# Mutating a nanobody against an Enterococcus faecium DUF4041 protein

The target is a DUF4041 domain-containing protein from Enterococcus faecium.

Target sequence: MLKLKEKEYIIDDAVSVPLILNKREKNNLKKKMLIPFDSEVKGLLNKLTNSNIDSTREKIIKIFDKINNLFKNDNAELRKGLLEFKLQELELHYSYLVKITEEKEQQKAIKE

Starting nanobody, numbered sequentially along the chain: QVQLVETGGGLVQAGGSLRLSCAASGSTSNIQEVGWFRQAPGKEREFVATIIWSDGSTYYADSVKGRFTISRDNGKNMVYLQMHSLKPEDTAIYYCAARLSAYTSSSSPTVYWGQGTQVTVSS

Predicted structure:
Amino acid sequence: MLKLKEKEYIIDDAVSVPLILNKREKNNLKKKMLIPFDSEVKGLLNKLTNSNIDSTREKIIKIFDKINNLFKNDNAELRKGLLEFKLQELELHYSYLVKITEEKEQQKAIKE
Amino acid sequence: QVQLVETGGGLVQAGGSLRLSCAASGSTSNIQEVGWFRQAPGKEREFVATIIWSDGSTYYADSVKGRFTISRDNGKNMVYLQMHSLKPEDTAIYYCAARLSAYTSSSSPTVYWGQGTQVTVSS
Repeated sequence: MLKLKEKEYIIDDAVSVPLILNKREKNNLKKKMLIPFDSEVKGLLNKLTNSNIDSTREKIIKIFDKINNLFKNDNAELRKGLLEFKLQELELHYSYLVKITEEKEQQKAIKE
Repeated sequence: QVQLVETGGGLVQAGGSLRLSCAASGSTSNIQEVGWFRQAPGKEREFVATIIWSDGSTYYADSVKGRFTISRDNGKNMVYLQMHSLKPEDTAIYYCAARLSAYTSSSSPTVYWGQGTQVTVSS
């Protein structure tokens, strides 16, 4: 679960990291995993169309799995709740695109 | 949900020994790591020792290396901290902590804590 109020809370909820790490080390490892995940998801959302939501969803899941595999030897994992949150963002973004498309078609019909 | 209960604390003279136990119950199949932390009054909680579930690797804080041993009962959800050559500086509340797999429920914490057991080492 992500909260808009505190980035520190988002980091604590989004990544599982080893117990031996101190606070600085935990935060650094979490950032190393979160920044590429967030960046790749943002890029996919910027390319979202009315026709590619299913492939976009699959790509987000593959990115999540790829990052977890890359950090397997660090005993660290992105949490499933973060994936669920990003997939929810995808659905909201898609709904907005569909609504804009419908409004443009309605305005064209009115002008005629 | 995981519950952790620490036992084995008490009062001991310097140079003595104690064995702490951590019993895990509930949804324990997803445990990836169990460790011990301690907190003295007025100080931050500090790492003591940990054991990794998958390969049995153990790690210790420098302050306890050679004196403390963490171990696990392979057939049960029990983790032990054997403490030898205790010093007054080891006086603290000792907590066990379990780190769960990230693939568990998104509404659960990744780390669960016990209520703690007091260890007091007198001069």

All structures and outcomes are computed rather than measured, with changes in binding judged by how a structure prediction model scores each variant's interface.

1. The first variant makes Ser106Arg and Thr110Ile in the binder's CDR3 loop. Ser106 hydrogen-bonds to target Glu84, and Thr110 rests against target Arg79. Predicted affinity is essentially unchanged, so the starting design stays. Arg106 bonds to the backbone of target Gly81 and touches Phe85, while Ile110 lies against target Ser16 and Arg79. These new contacts may simply offset the lost bond.

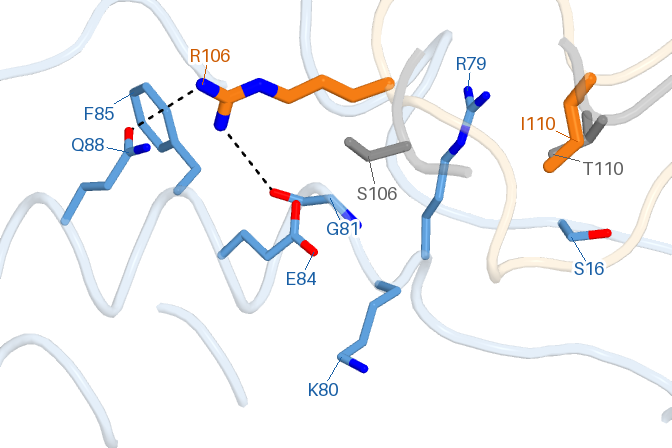
Ser106Arg and Thr110Ile near target Ser16, Arg79, Gly81, Glu84 and Phe85, with old side chains gray, new ones orange and target residues blue. The close-ups each come from a single predicted structure, whose polar contacts are dashed; only those that persist from model to model count as bonds in the text.

2. Gly35Tyr changes a CDR1 residue that grazes target Leu19, and Ser101Tyr a CDR3 residue with no stable target contact. The variant is inferior by the score and is set aside. The model cannot place it confidently on the target. One possibility is that a tyrosine ring does not fit where glycine sits beside Leu19.

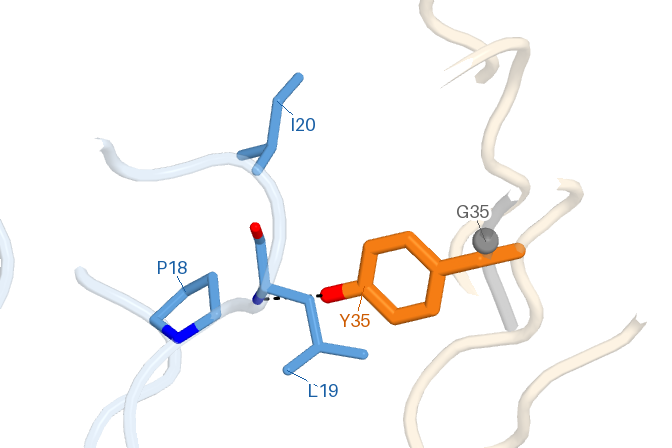
Gly35Tyr beside target Pro18, Leu19 and Ile20.

3. Arg99Gln and Ser108Gln both lie in CDR3. Arg99 hydrogen-bonds to target Ser16 and the Val17 backbone and lies along Val17, Pro18 and Leu19; Ser108 makes a backbone hydrogen bond with target Arg79. Predicted affinity decreases sharply, and no reliable pose emerges. Glutamine probably lacks the reach and the several hydrogen-bond donors that arginine offers this target loop, though either mutation could contribute.

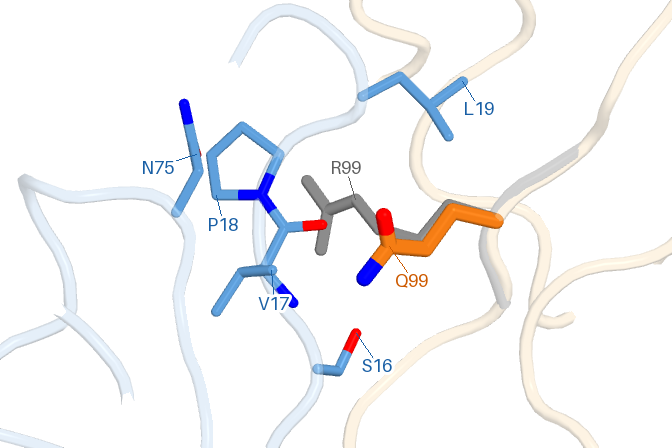
Arg99Gln, overlaid on the earlier design's pose, with target Ser16 to Leu19 and Asn75.

4. Tyr103Asp replaces a CDR3 ring that only brushes target Asn68, Glu77 and Lys80, while Thr110Ser removes a methyl group from a residue touching target Arg79. The pair is predicted to be advantageous, and this becomes the best design so far. Asp103 forms a salt bridge with Lys80. Ser110 still touches Arg79 and adds backbone and side-chain hydrogen bonds to target Asp13. Both residues plausibly suit this charged surface, but their contributions cannot be separated.

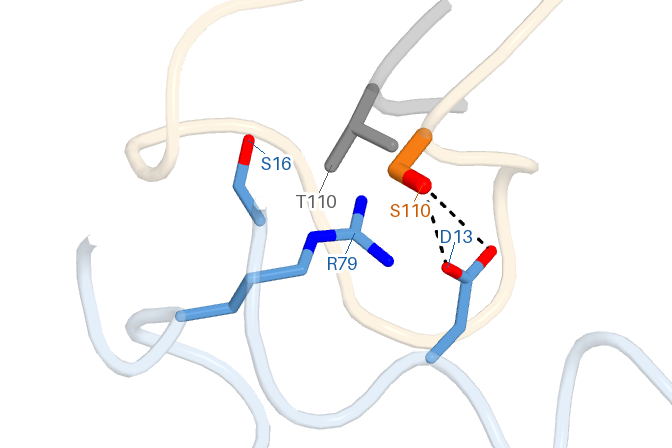
Thr110Ser among target Asp13, Ser16 and Arg79.

5. Asp103Arg reverses the charge paired with target Lys80, and Ser108Val alters a residue making backbone hydrogen bonds with target Tyr9 and Arg79. By the model, this variant is less likely to bind. Arg103 finds another salt bridge, with target Glu77, and Val108 leans on target Asp13 and Arg79. However, binder residues 104, 105, 108 and 110 lose hydrogen bonds to the target, and the new bridge apparently cannot compensate.

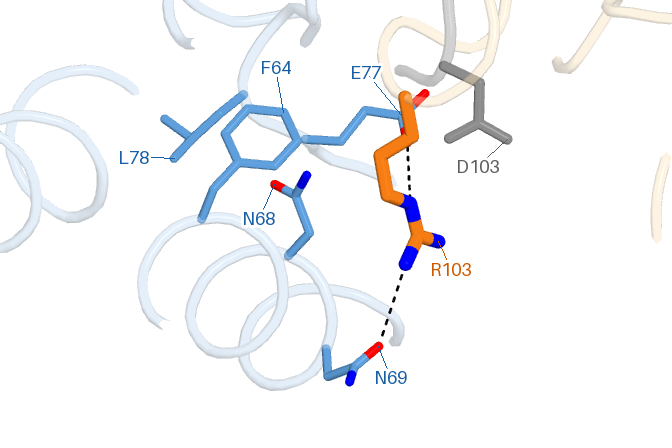
Asp103Arg near target Asn68 and Glu77, with the old binder overlaid on the new pose.

6. Asp103Trp and Val111Phe put aromatic rings in place of the CDR3 residues that meet target Lys80 and Leu19, respectively. The combination is predicted to be severely damaging. Trp103 finds no lasting partner, whereas Phe111 remains against Leu19. Loss of the salt bridge is a likely cause, perhaps compounded by the extra bulk at position 111.

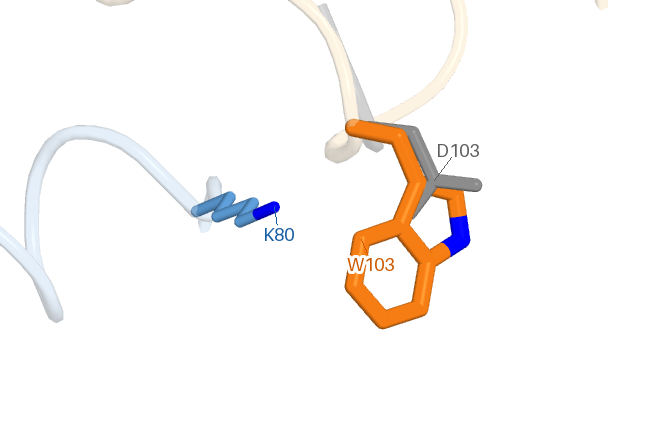
Asp103Trp with target Lys80.

7. Ala102Gly is paired with Ser108Asn. In CDR3, Ala102 touches target Glu77 and Arg79 and bonds backbone to backbone with Lys80; Ser108 has its backbone bonds with target Tyr9 and Arg79. The mutations are predicted to be tolerated, without gain, and are not kept. Gly102 trades its contacts for a backbone bond with Glu77, and Asn108 retains the Arg79 bond. Binder Thr104 and Ser105 lose their bonds to Arg79, perhaps balanced by a salt bridge from Asp103 to that arginine and a bond from binder Gln32 to target Ser16.

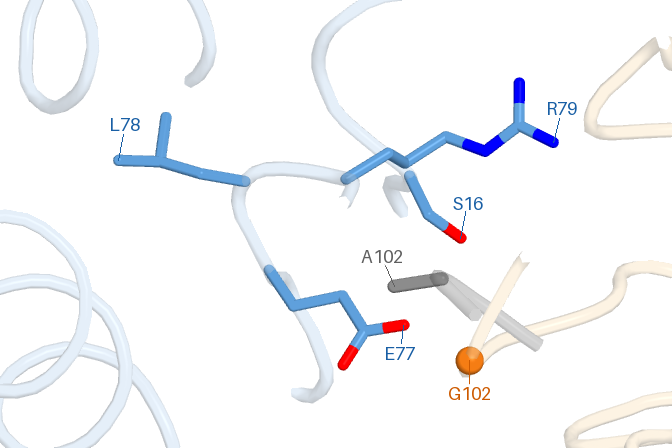
Ala102Gly near target Glu77, Leu78 and Arg79.

8. Glu33Trp and Arg99Leu exchange charged residues for hydrophobic ones. Glu33, in CDR1, touches target Leu19 and bonds to its backbone; Arg99 lines the same loop and now also bonds to the backbone of target Asn75. The variant is far inferior by the score, and its placement is uncertain. Exposed backbone on the target probably needs polar partners that these replacements supply poorly.

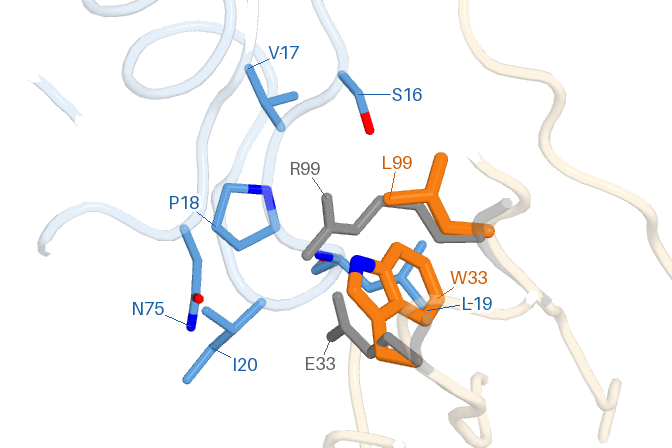
Arg99Leu and Glu33Trp, overlaid on the earlier design's pose, with target Ser16 to Ile20 and Asn75.

9. Arg99Tyr changes the residue bonded to target Ser16, Val17 and Asn75, and Ser107Tyr changes a CDR3 residue with a backbone bond to target Tyr9. A large decrease in predicted affinity follows. The model finds no convincing pose, but tyrosine's rigid ring and lone hydroxyl seem unlikely to reproduce arginine's bonding. Position 107 may add to the loss.

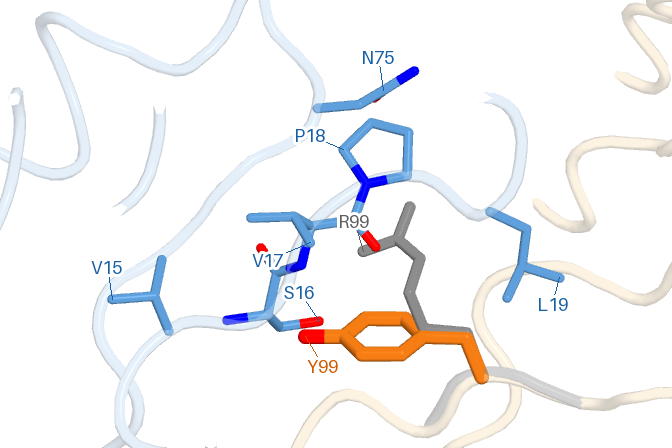
Arg99Tyr, overlaid on the earlier design's pose, with target Val15 to Leu19 and Asn75.

10. Ser106Leu and Ser108Asp come next. At this stage Ser106 touches target Gly81, and Ser108 makes backbone bonds with target Tyr9 and Arg79. Predicted affinity increases, and both mutations join the best design so far. Leu106 spans target Ile10, Arg79 and Gly81, probably burying more nonpolar surface than serine can. Asp108 keeps the backbone bond with Arg79, and its charge may suit that arginine, although no salt bridge appears. Binder Arg99 also gains a bond to the backbone of target Ser16. Neither mutation can be credited alone.

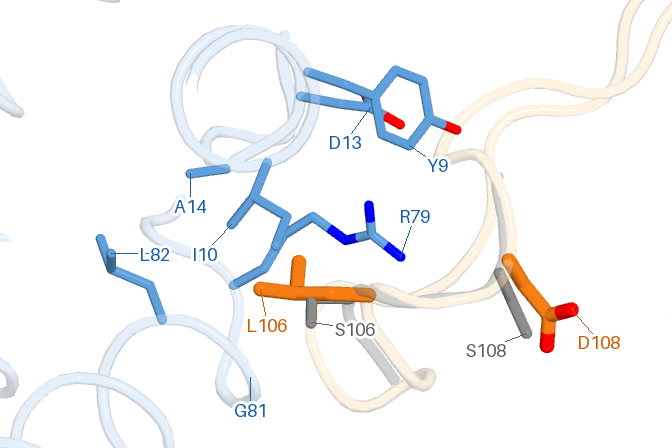
Ser106Leu and Ser108Asp near target Tyr9, Ile10, Arg79 and Gly81.

11. Gly35Tyr, at the edge of target Leu19, is now combined with Thr104Trp, which replaces a CDR3 residue hydrogen-bonded to target Arg79. The model rates this variant much less likely to bind and cannot settle on a pose. Crowding near Leu19 and removal of the threonine hydroxyl are both plausible causes.

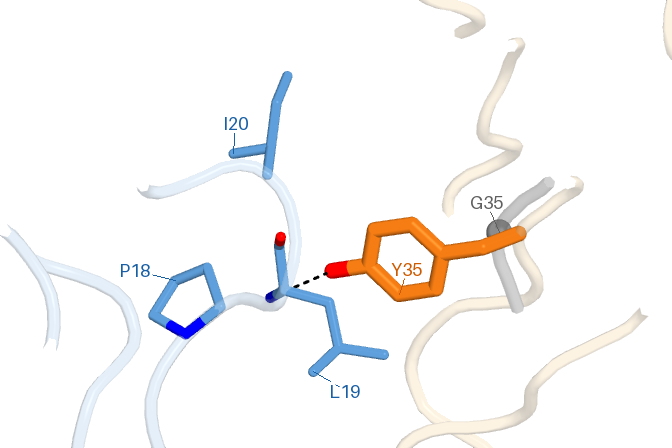
Gly35Tyr next to target Pro18, Leu19 and Ile20.

12. Leu100Phe and Asp108Tyr enlarge two CDR3 residues. Leu100 scarcely reaches target Ser16, and Asp108 has a backbone bond with target Arg79. The result is inferior by the score. Both new residues keep those contacts, but binder Arg99 loses its bond to the Ser16 backbone. A small shift in the loop or the missing negative charge may be responsible; the contacts leave this open.

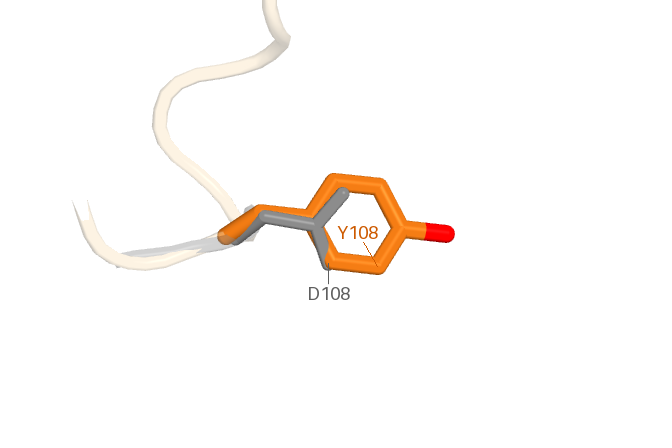
Asp108Tyr, with no target residue near enough to be drawn.

13. Gly35Asn adds a side chain beside target Leu19, while Arg99Ser shortens the one running along target Ser16 to Leu19 and bonding to Asn75. Predicted affinity decreases steeply, leaving no trustworthy pose. Serine is presumably too short to bridge these target loops. Glutamine, leucine and tyrosine at position 99 fare similarly alongside different partner mutations, which strongly suggests that arginine matters.

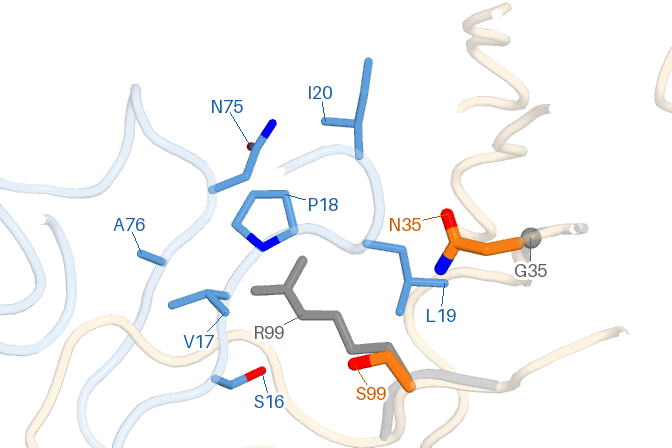
Arg99Ser and Gly35Asn, overlaid on the earlier design's pose, with target Ser16 to Ile20 and Asn75.

14. Val34Met alters a CDR1 residue in marginal contact with target Leu19, and Ser110His replaces the serine that bonds to target Asp13 and touches Arg79. Together they are predicted to be highly damaging. Met34 stays marginal. His110 keeps the backbone bond with Asp13, but its side chain bonds to target Ser16 instead, and binder Arg99 loses its bonds to the Ser16 and Asn75 backbones. The larger histidine may be intruding on the arginine's site.

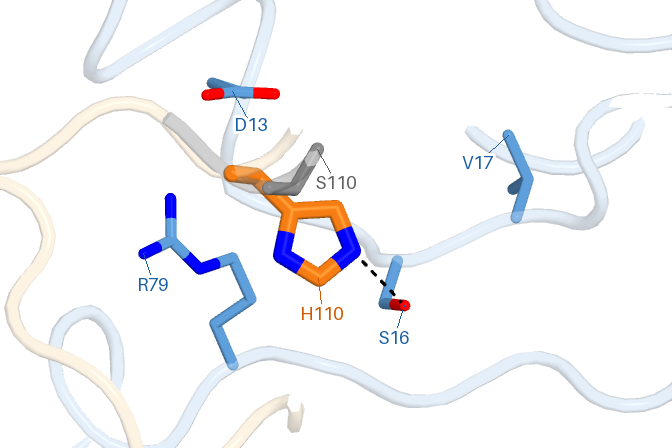
Ser110His among target Asp13, Ser16, Val17 and Arg79.

15. Leu100Asn and Ser110Tyr change the residues that skim target Ser16 and bond to target Asp13, respectively. Binding becomes less likely, by the model. Asn100 has no consistent contact, and Tyr110 lies against target Ser16 and Arg79 without bonding to Asp13. Binder Ala102 loses its hold on target Glu77, Arg79 and Lys80, while binder Gln32 and Thr104 gain contacts. CDR3 seems to rearrange at a net cost, possibly to accommodate the ring.

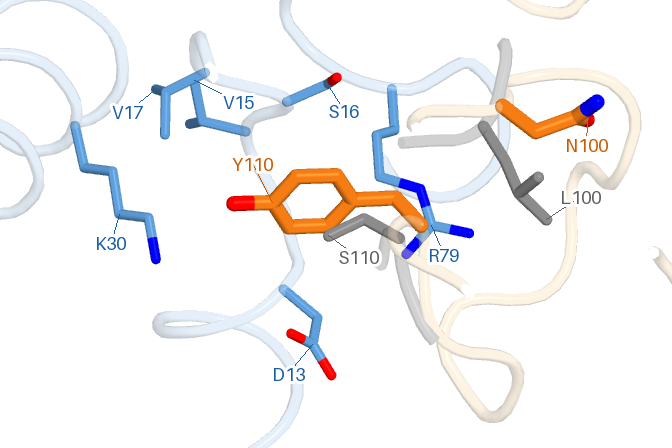
Ser110Tyr and Leu100Asn near target Asp13, Ser16 and Arg79.

16. Tyr59Met replaces the CDR2 ring resting on target Ile20, and Ala97Tyr enlarges a CDR3 residue just within reach of target Leu19. By the score, this variant is markedly inferior. Met59 still meets Ile20, and binder Tyr97 and Trp113 now press on Leu19, but binder Glu33 and Phe47 lose contact with that leucine. The added ring probably displaces Leu19 from its original seat, costing the hydrogen bond from Glu33.

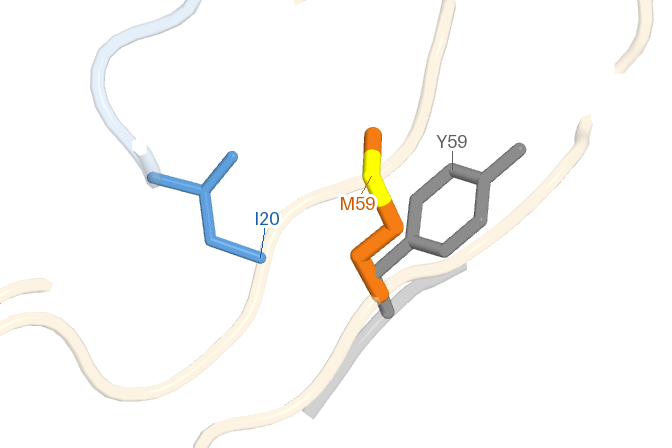
Tyr59Met beside target Ile20.

17. Ala102Ile and Ser105Thr introduce branched side chains into CDR3. Ala102 sits against target Glu77 and Arg79 and bonds to the Lys80 backbone; Ser105 makes a backbone bond with Arg79. Predicted affinity decreases. Thr105 preserves its bond, Ile102 has only a backbone bond with Glu77, and binder Arg99 loses its bond to the backbone of target Ser16. Glycine at 102 makes the same switch to Glu77 in a tolerated variant, so added bulk is a likelier cause than the switch itself.

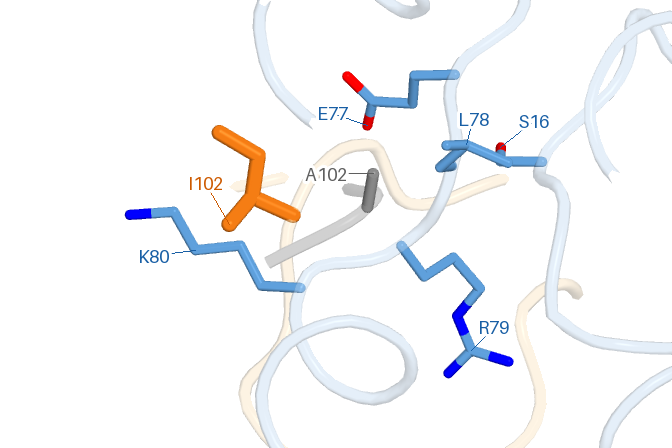
Ala102Ile near target Glu77, Arg79 and Lys80.

18. Leu106Ser restores serine where leucine covers target Ile10, Arg79 and Gly81, and Ser110Leu removes the hydroxyl bonded to target Asp13. The pair is predicted to be damaging. Ser106 makes a backbone bond with Arg79, while Leu110 touches target Asp13, Ser16 and Arg79 without hydrogen bonding. Binder Arg99 again loses its bond to the Ser16 backbone, and binder Asp103 approaches the like-charged target Glu77. Lost packing at 106 and lost bonding at 110 may both contribute.

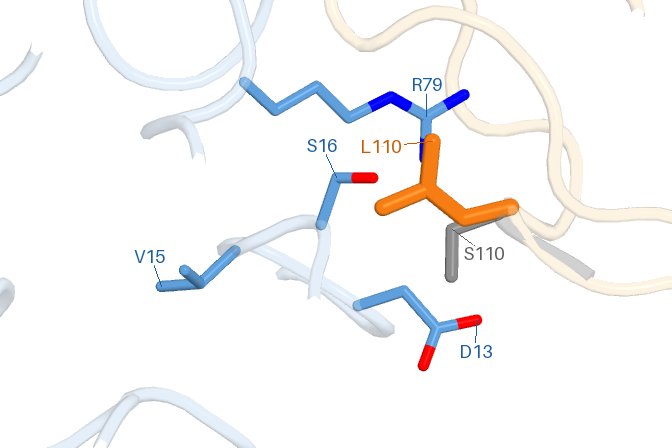
Ser110Leu among target Asp13, Val15, Ser16 and Arg79.

The best design overall is variant 10, which carries Tyr103Asp, Ser106Leu, Ser108Asp and Thr110Ser. It is far superior to the starting nanobody by the score, and its interface is predicted with confidence.

Final sequence: QVQLVETGGGLVQAGGSLRLSCAASGSTSNIQEVGWFRQAPGKEREFVATIIWSDGSTYYADSVKGRFTISRDNGKNMVYLQMHSLKPEDTAIYYCAARLSADTSLSDPSVYWGQGTQVTVSS

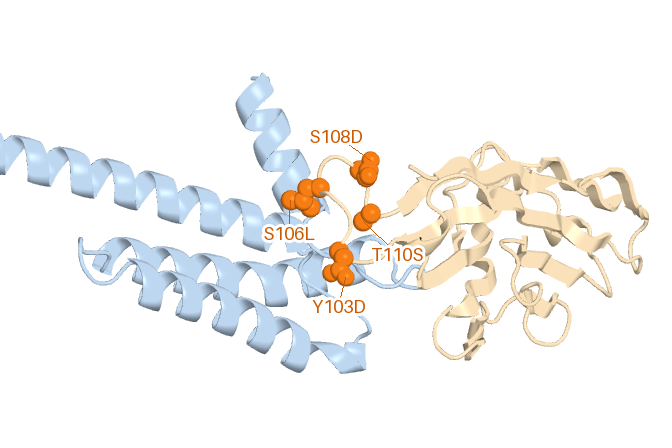
The final complex, with the target pale blue, the binder pale orange and side chains that differ from the start as orange spheres.

The predictions favor a binder that holds two neighboring parts of this target. Along the target loop from Ser16 to Ile20, binder Arg99 and Glu33 supply hydrogen bonds to the backbone, while Phe37, Phe47, Tyr59 and Val111 give target Leu19 and Ile20 a hydrophobic surface. Around target Arg79, the binder's Thr104 hydroxyl and backbone bonds at 105 and 108 anchor CDR3. Here the model prefers a small residue at 102, aspartate at 103 facing target Lys80, leucine at 106 reaching target Ile10 together with aspartate at 108, and serine at 110 for target Asp13.

Because the mutations come in pairs, these individual preferences are inferences. On that basis, the predictions argue against replacing binder Arg99, removing the negative charge at 103, or placing bulky side chains at 35, 97, 102 or 110, where any added contact tends to come at the expense of existing hydrogen bonds.